# Swapping side chains on a minibinder for hydrolase TatD

The target was hydrolase TatD from Candidatus Levybacteria.

Target sequence: MTNKNLQRKLFAKQIKIAHRLDLPLMIHNRQAGEDILKVLNENKPLLKNLPGLFHCFSGDVEFLKKVLNLGFYVGFDGNITYPGIAKGETTALFDLIKYAPIDKIISETDSPYLTPIPHRGERNEPSFVKFVVEFIAEVKNLTKKEVAEKTSKNATNLFRLS

Starting minibinder: SDDFRRYRRLPAISVDFSASDPVIRDPRREELTFPDRDGDPVTFLGLRYRTPDGDEVFGFLGDADDPDADAFSRFLS

Computed backbone of the complex, before any changes:
């Protein structure tokens, strides 16, 4: 059994657990989008209408389209402020933010990691999410207030916060 | 006590999926109990570990008595 076969089997169990507990999935994709989609599609009846979030989204636009079609939110963290394309990726995070609808975006901090510019290299902290919001606002040509309100509403919808 | 359950809830089921072999640091097996959709307690086996990026993760492996969950914990350790 290959590493990918074990991860697919485990992911299927995690989907079933999320269904049993009525909880969203928080998925971190590390260059495994094809395998992730395979398992999600095989278990589609167990997915809620708002099934989860791709934490610190990575991939190309085609993968982004597919996860959005499944109802997932996509999360962006401080690394979106970094220049260039991440190692092993083909698509700039800027282009992913441009494509993703604002009502499907969640702003994150992966504290203490992935610190946004201008604080890159420092220990990340929750208050630095404002720099993530500011960057998204610039890319989407929206105000910071609009982005903060919509991304906060998105998180409330997904996690059923009050 | 159920103070934890009254004031806190698990926000999500964390999933990591990587194209390369995972690098697992400081793995610890844990059994955690959560209410299901009906409020009945269900106990799961999980693995708490650190990723190469330094994140601490609790990965659900299955029901506490699931032999696959035990095998996954040994594979990941």

All structures and changes in binding described here were predicted by computer, and none was measured at the bench.

## Around the target's helices and neighbouring loop

Round 1 tried F60D, and the predicted effect was strongly negative. Phe60, on the binder's fourth strand, had rested against the target's Ile17 and Leu21 and made a backbone hydrogen bond with Gln14. With aspartate, the complex could not be modelled reliably. A charge probably sat badly on this greasy patch, where it would lose water without gaining a partner. The starting design remained the running best.

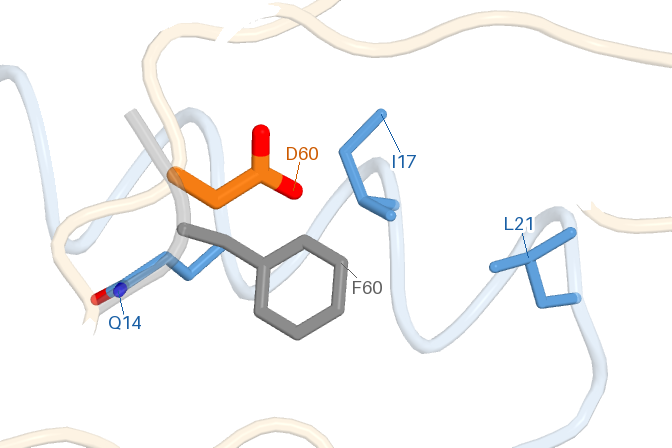
F60D near the target's Gln14, Ile17 and Leu21, with the old side chain gray, the new one orange and target residues blue. Each close-up shows one of several predicted models, with close polar atoms joined by dashes; the text goes by what most predictions agree on, which may be fewer bonds.

In round 2, F72L left predicted binding about unchanged. From the binder's second helix, Phe72 had reached the target's Leu6, Lys9, Leu10 and Lys13. Leucine kept only Lys13, so the ring's broader coverage seemed dispensable. The swap was not kept.

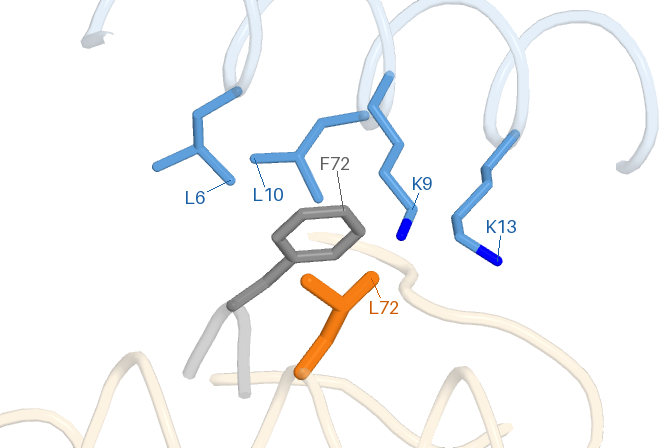
F72L beside the target's Leu6, Lys9, Leu10 and Lys13.

A12F, in round 3, was predicted to be tolerated, with no real gain. Ala12, in the loop before the binder's first strand, touched the target's Pro24 and Met26. The much larger phenylalanine met the same partners, suggesting room for a ring but little reward for it. Alanine stayed.

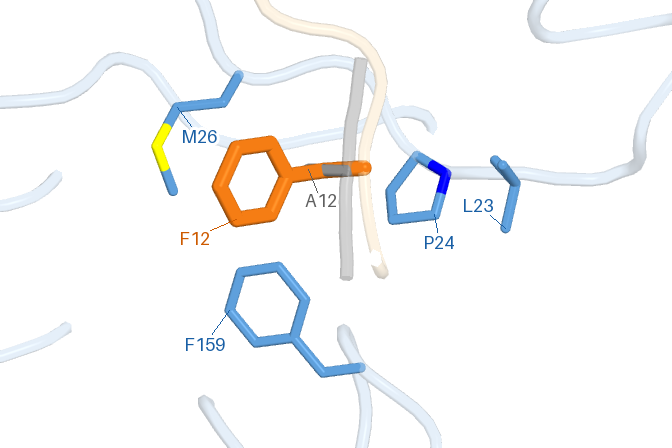
A12F with the target's Leu23, Pro24, Met26 and Phe159.

Round 4 brought P22L and a predicted gain. Pro22, in the loop after the binder's first strand, had only grazed the target's Asn3. Leucine made a backbone hydrogen bond with Asn3 and leaned on Gln7. Nearby, the binder's Ser20 gained a backbone hydrogen bond with Gln7, and its Asp21 met Asn3. Proline restricts the backbone and lacks an amide hydrogen, so replacing it may have let the loop settle against the helix. This became the running best.

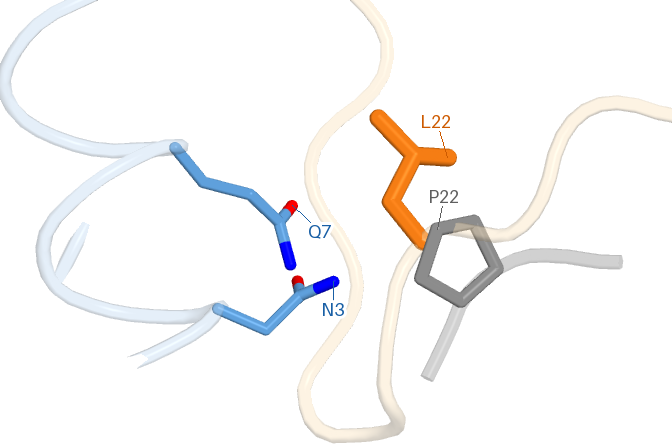
P22L next to the target's Asn3 and Gln7.

Round 5 combined D16E/F72Y, which was expected to reduce affinity. On the binder's first strand, Glu16 preserved aspartate's salt bridge to the target's Arg30 and also lay against that residue. Tyr72 kept the target's Leu6 and Lys13 and reached Met1, but left Lys9 and Leu10. Leucine had given up those same contacts harmlessly, so the cause was unclear. Both swaps were dropped.

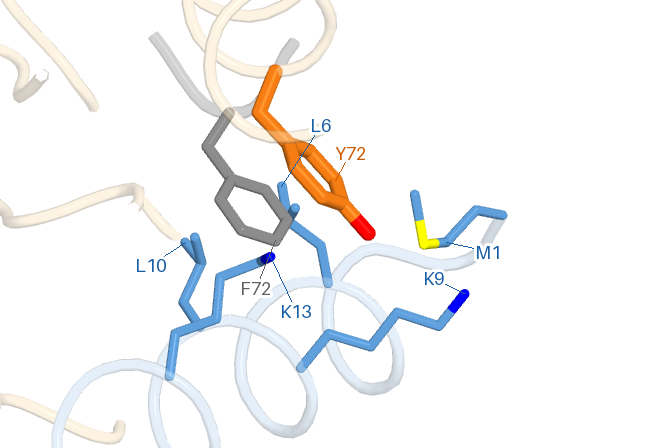
F72Y among the target's Met1, Leu6, Lys9, Leu10 and Lys13.

For L61V/D66F in round 6, predicted binding was sharply reduced. Leu61, on the binder's fourth strand, had contacted the target's Leu10, while Asp66 in the following loop formed a salt bridge with Lys13. No dependable binding arrangement emerged for the variant, and it was discarded. Valine has less reach and phenylalanine cannot form a salt bridge, so either could have been responsible.

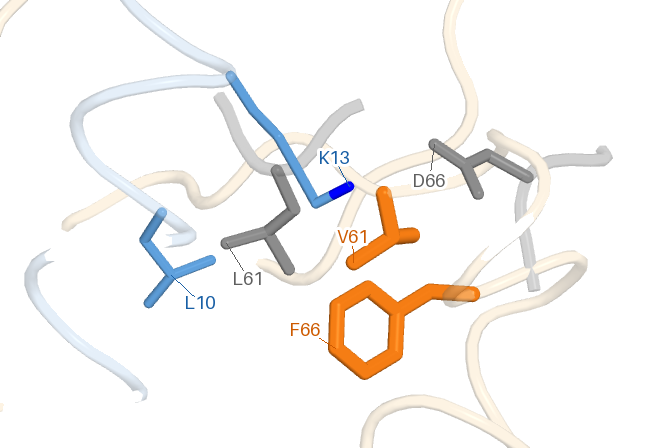
L61V/D66F opposite the target's Leu10 and Lys13.

Round 7's F44Q was predicted to be severely damaging. Phe44, on the binder's third strand, had shared the target's Ile17 and Leu21 with Phe60. With glutamine, the binder's placement became uncertain. As in round 1, a polar group was probably a poor cover for this hydrophobic patch, and phenylalanine was retained.

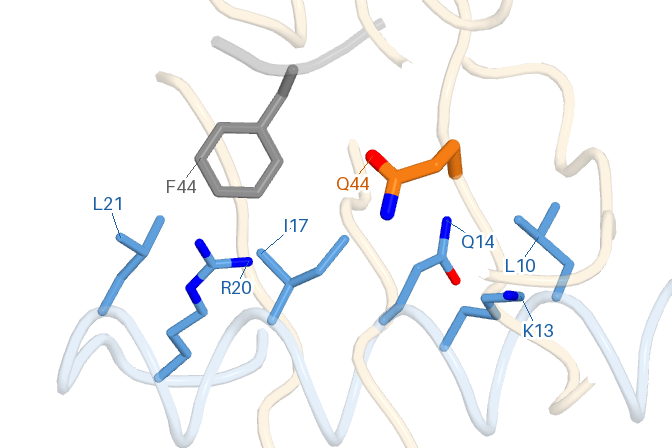
F44Q laid onto the earlier design's pose, near target residues including Ile17, Arg20 and Leu21.

## The paired strands and their flanks

P11R/S14Q came in round 8, and the predicted effect was positive. The binder's loop residue Pro11 had sat against the target's Leu23, whereas arginine only brushed Leu23, Pro24, Phe159 and Arg160. On the first strand, glutamine at 14 was as loosely engaged with the target's Gln14 and Met26 as serine had been. The binder's Pro52 did gain contact with the target's Arg30, but these small shifts did not clearly explain the result. Both swaps joined the running best.

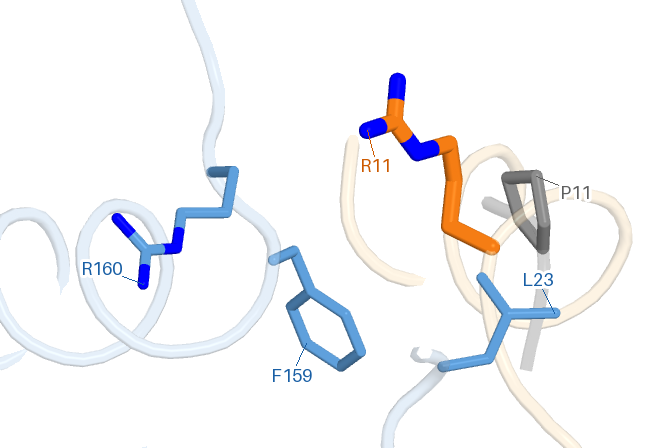
P11R near the target's Leu23, Phe159 and Arg160.

Round 9 paired F17L/G54A, for a large predicted loss. Phe17, on the binder's first strand, had nestled among the target's Gln7, Arg8, Phe11, Ala32, Asp35 and Ile36, with backbone hydrogen bonds to His28 and Arg30. Gly54, on the fourth strand, had just skimmed the target's Tyr113. The variant gave no trustworthy complex and was set aside. Leucine may have underfilled the ring's pocket, though alanine could also have strained a backbone suited to glycine.

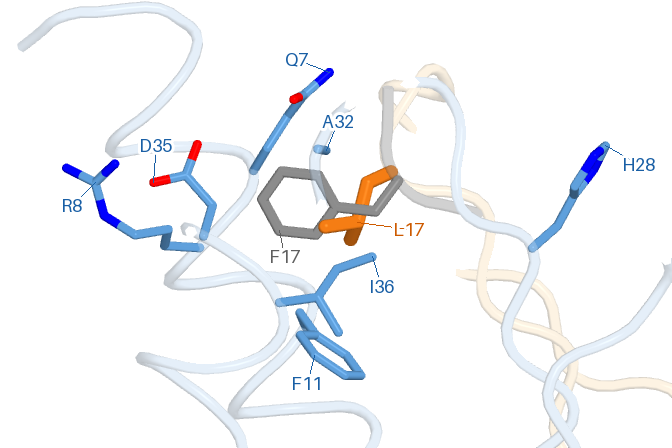
F17L amid the target's Gln7, Arg8, Phe11, His28, Ala32, Asp35 and Ile36.

Round 10 repeated F72L on the updated running best, and predicted binding was essentially unchanged. Once more, leucine retained only the target's Lys13. Elsewhere, the binder's Arg37 gained a hydrogen bond to the target's His19 and Leu61 a backbone hydrogen bond to Lys13, while Pro52 left Arg30. The binder's Asp53 and Asp55 also ceased to lie near the like-charged target Asp110. With no net benefit, Phe72 stayed.

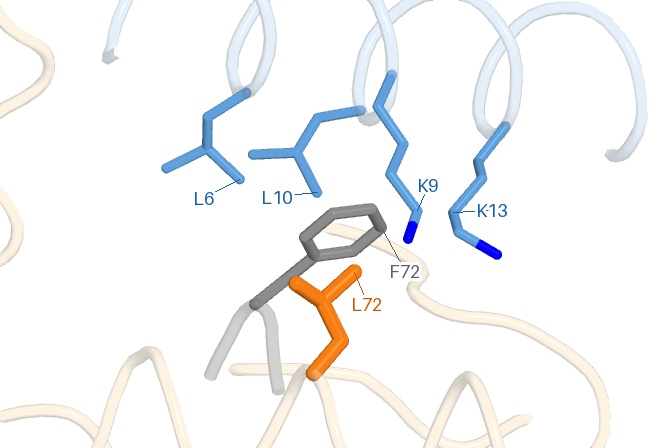
F72L facing the target's Leu6, Lys9, Leu10 and Lys13.

In round 11, R5E/D66E was expected to reduce affinity greatly. Position 5, in the binder's first helix, had no lasting target contact with either side chain, and Glu66 maintained the salt bridge to the target's Lys13. However, the binder's Pro52 and Leu61 lost hold of the target's Arg30 and Leu10, respectively. The charge reversal might have unsettled the binder, or the longer acid might have shifted it. Neither swap was carried forward.

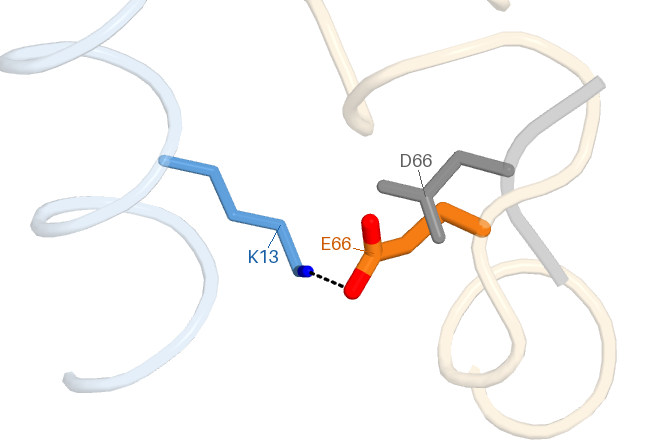
D66E alongside the target's Lys13.

Round 12 tested F4N/F60V, which was predicted to be tolerated. Position 4, in the binder's first helix, stayed clear of the target. Val60 lost the target's Leu21 but kept Ile17 and the backbone hydrogen bond to Gln14, and the binder's own Gln14 gained a backbone hydrogen bond with that same target residue. Set against round 1, this suggested that nonpolar character mattered more than a ring at 60. The running best stood.

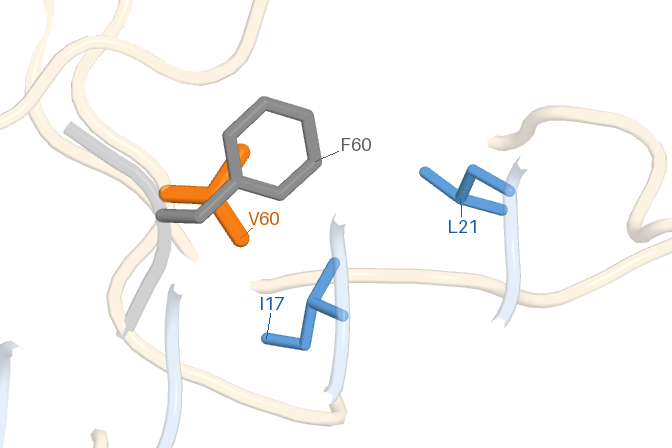
F60V by the target's Ile17 and Leu21.

With F17E/V42Q in round 13, the predicted effect was heavily negative. The binder lost the ring that had filled the pocket by the target's Phe11 and Ile36, along with a third-strand valine that lightly touched Arg20. No convincing bound structure resulted. Glutamate would be costly to bury, particularly near the target's Asp35, but the glutamine could have contributed too. The pair was rejected.

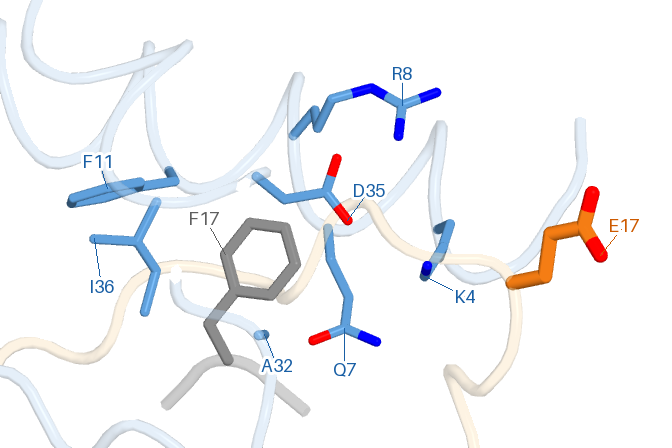
F17E laid onto the earlier design's pose, among target residues including Gln7, Arg8, Phe11, Asp35 and Ile36.

## The rim of the interface

Round 14 made the single swap R8G, and predicted binding was greatly reduced. Arg8, in the binder's first helix, had no consistent partner on the target, yet with glycine the complex was no longer well defined. Contacts did not account for this. Glycine tends to destabilize helices, so the binder's own fold may have suffered. Arginine was kept.

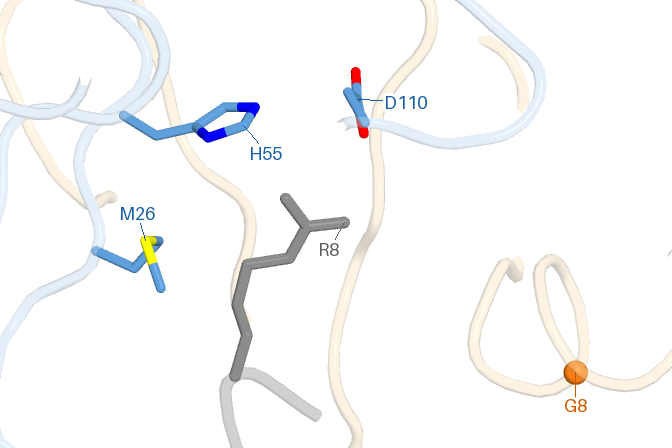
R8G laid onto the earlier design's pose, with the target's Met26, His55 and Asp110.

V42N, in round 15, also produced a large predicted loss. The binder's Val42 had only a glancing contact with the target's Arg20, but asparagine left the binding mode unresolved. Valine favours strands and may have supported the sheet carrying Phe44 and Phe60, a job that polar amides would do less well. That would fit round 13 too. Valine remained.

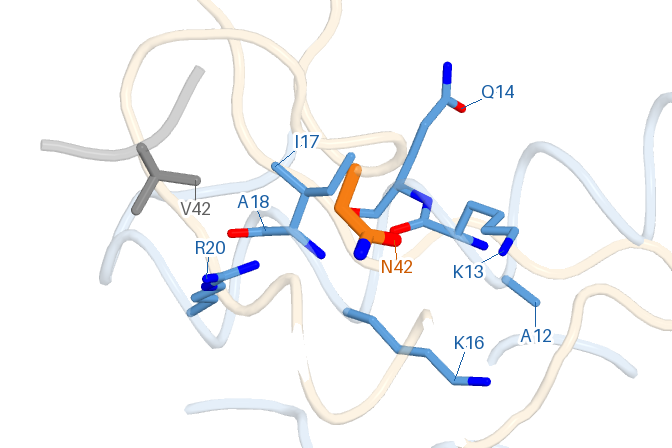
V42N laid onto the earlier design's pose, near target residues including Lys16, Ile17 and Arg20.

Round 16's A12V/L22S was predicted to be very damaging. At binder position 12, valine traded the target's Pro24 for Met26 and Phe159. Ser22 gave up leucine's contacts with the target's Asn3 and Gln7 and merely grazed Met1. The other round 4 gains, at the binder's Ser20 and Asp21, vanished as well, as did Pro52's contact with the target's Arg30. Serine is no proline either, so leucine's side chain may itself have anchored the loop, although valine's share could not be separated. Neither swap was adopted.

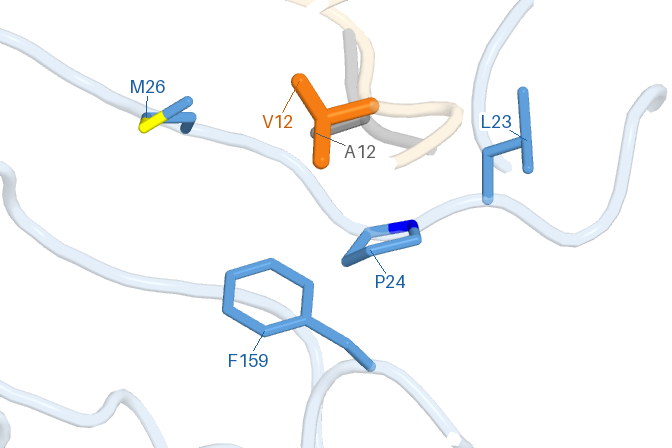
A12V near the target's Leu23, Pro24, Met26 and Phe159.

## The Phe11 pocket and the charged edges

Round 17 introduced F17Y/D68E, which was expected to enhance affinity. The binder's Tyr17 preserved all of phenylalanine's pocket contacts and the backbone hydrogen bonds to the target's His28 and Arg30. In the second helix, Glu68 likewise kept aspartate's contact and salt bridge with the target's Lys13, while the binder's Phe72 exchanged Lys9 for Met1. Tyrosine's hydroxyl may suit the pocket's polar rim, and glutamate generally favours helices more than aspartate does, but the contacts singled out neither explanation. The pair entered the running best.

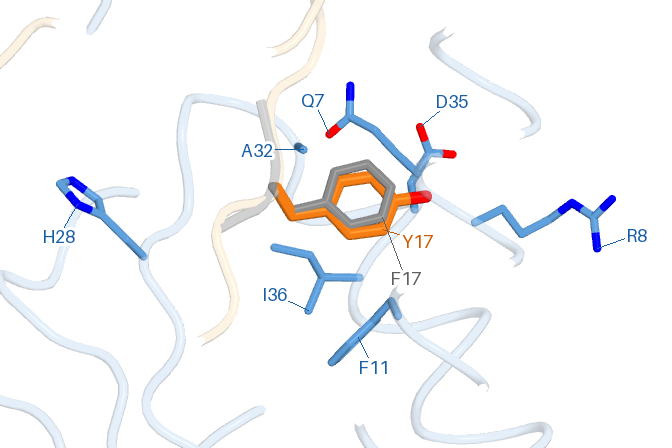
F17Y surrounded by the target's Gln7, Arg8, Phe11, His28, Ala32, Asp35 and Ile36.

In round 18, Y17M/G59T led to a steep predicted loss. The binder's Tyr17 had occupied the pocket, and Gly59, on the fourth strand, had lain just within reach of the target's Gln14. The variant could not be placed with any certainty and was dropped. Flexible methionine may have been a poor substitute for a flat ring, or threonine may have crowded a spot that previously held no side chain.

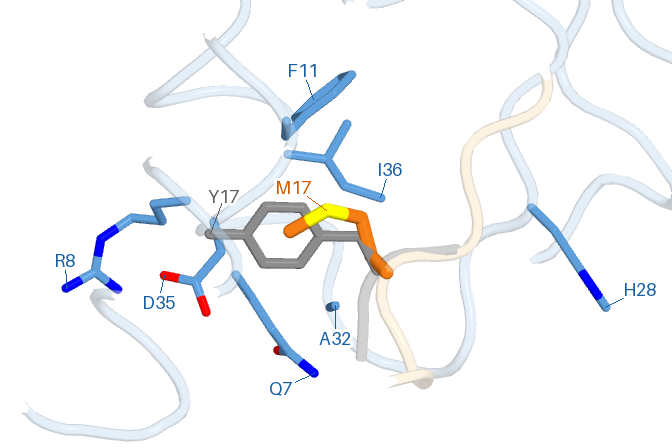
Y17M with the target's Gln7, Arg8, Phe11, His28, Ala32, Asp35 and Ile36.

Round 19 tried E30F/R37K, and the predicted effect was strongly negative. Position 30, on the binder's second strand, engaged the target in neither form. In the following loop, Lys37 kept arginine's hydrogen bonds to the backbone of the target's His19 and Arg20. It still touched Asp22, but lost the salt bridge there and the close fit against His19. The binder's Pro52 and Phe75 also left the target's Arg30 and Asn3, respectively, while Phe72 regained Lys9. Arginine's broad guanidinium group may have bridged this site better, though an effect of Phe30 on the fold remained possible. The running best was retained.

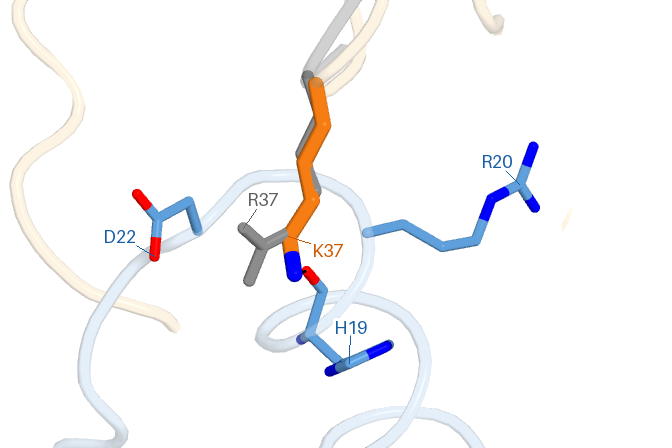
R37K beside the target's His19, Arg20 and Asp22.

## What this target wants from a binder

The best design overall came from round 17 and carried P11R/S14Q/F17Y/P22L/D68E. Its predicted binding was greatly improved over the start, and its interface was modelled with confidence.

Final minibinder: SDDFRRYRRLRAIQVDYSASDLVIRDPRREELTFPDRDGDPVTFLGLRYRTPDGDEVFGFLGDADDPEADAFSRFLS

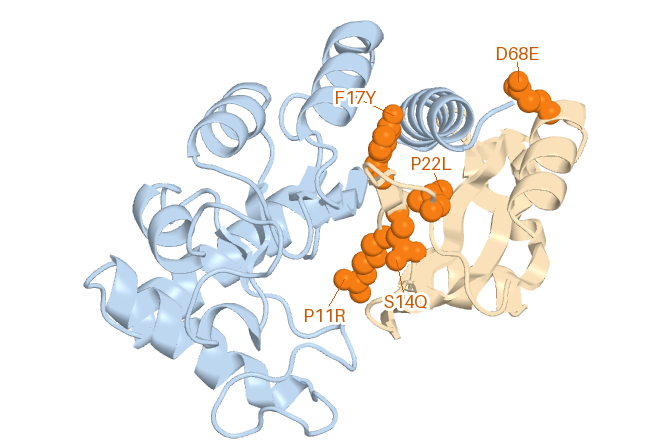
The whole final complex, with the target pale blue, the binder pale orange and side chains that differ from the start as orange spheres.

The predictions favor a binder strand that pairs its backbone with the target's Pro24 to Arg30 stretch. Hydrophobic Ile13 and Val15, which were never varied, lined that strand, and position 17 filled the pocket by the target's Phe11 and Ile36. An aromatic ring looked preferable there, although every replacement came with a second swap. Just beyond it, the models favored leucine at 22, against the target's Asn3 and Gln7.

Over the target's Ile17 and Leu21, the predictions favor nonpolar side chains: phenylalanine at binder position 44, and phenylalanine or valine at 60. Positions 12 and 72 were more forgiving, accepting phenylalanine and leucine, respectively. Around the edges, the best model matched charges, with the binder's Arg37 facing the target's Asp22, Asp53 facing Arg30, Asp63 facing Arg20, and Asp66 and Glu68 facing Lys13.

The clearest things to avoid, according to the predictions, are aspartate at 60, glutamine at 44, asparagine at 42 and glycine at 8. The last two replaced residues with little or no target contact, which suggests that the scaffold behind an interface needs as much care as the interface itself.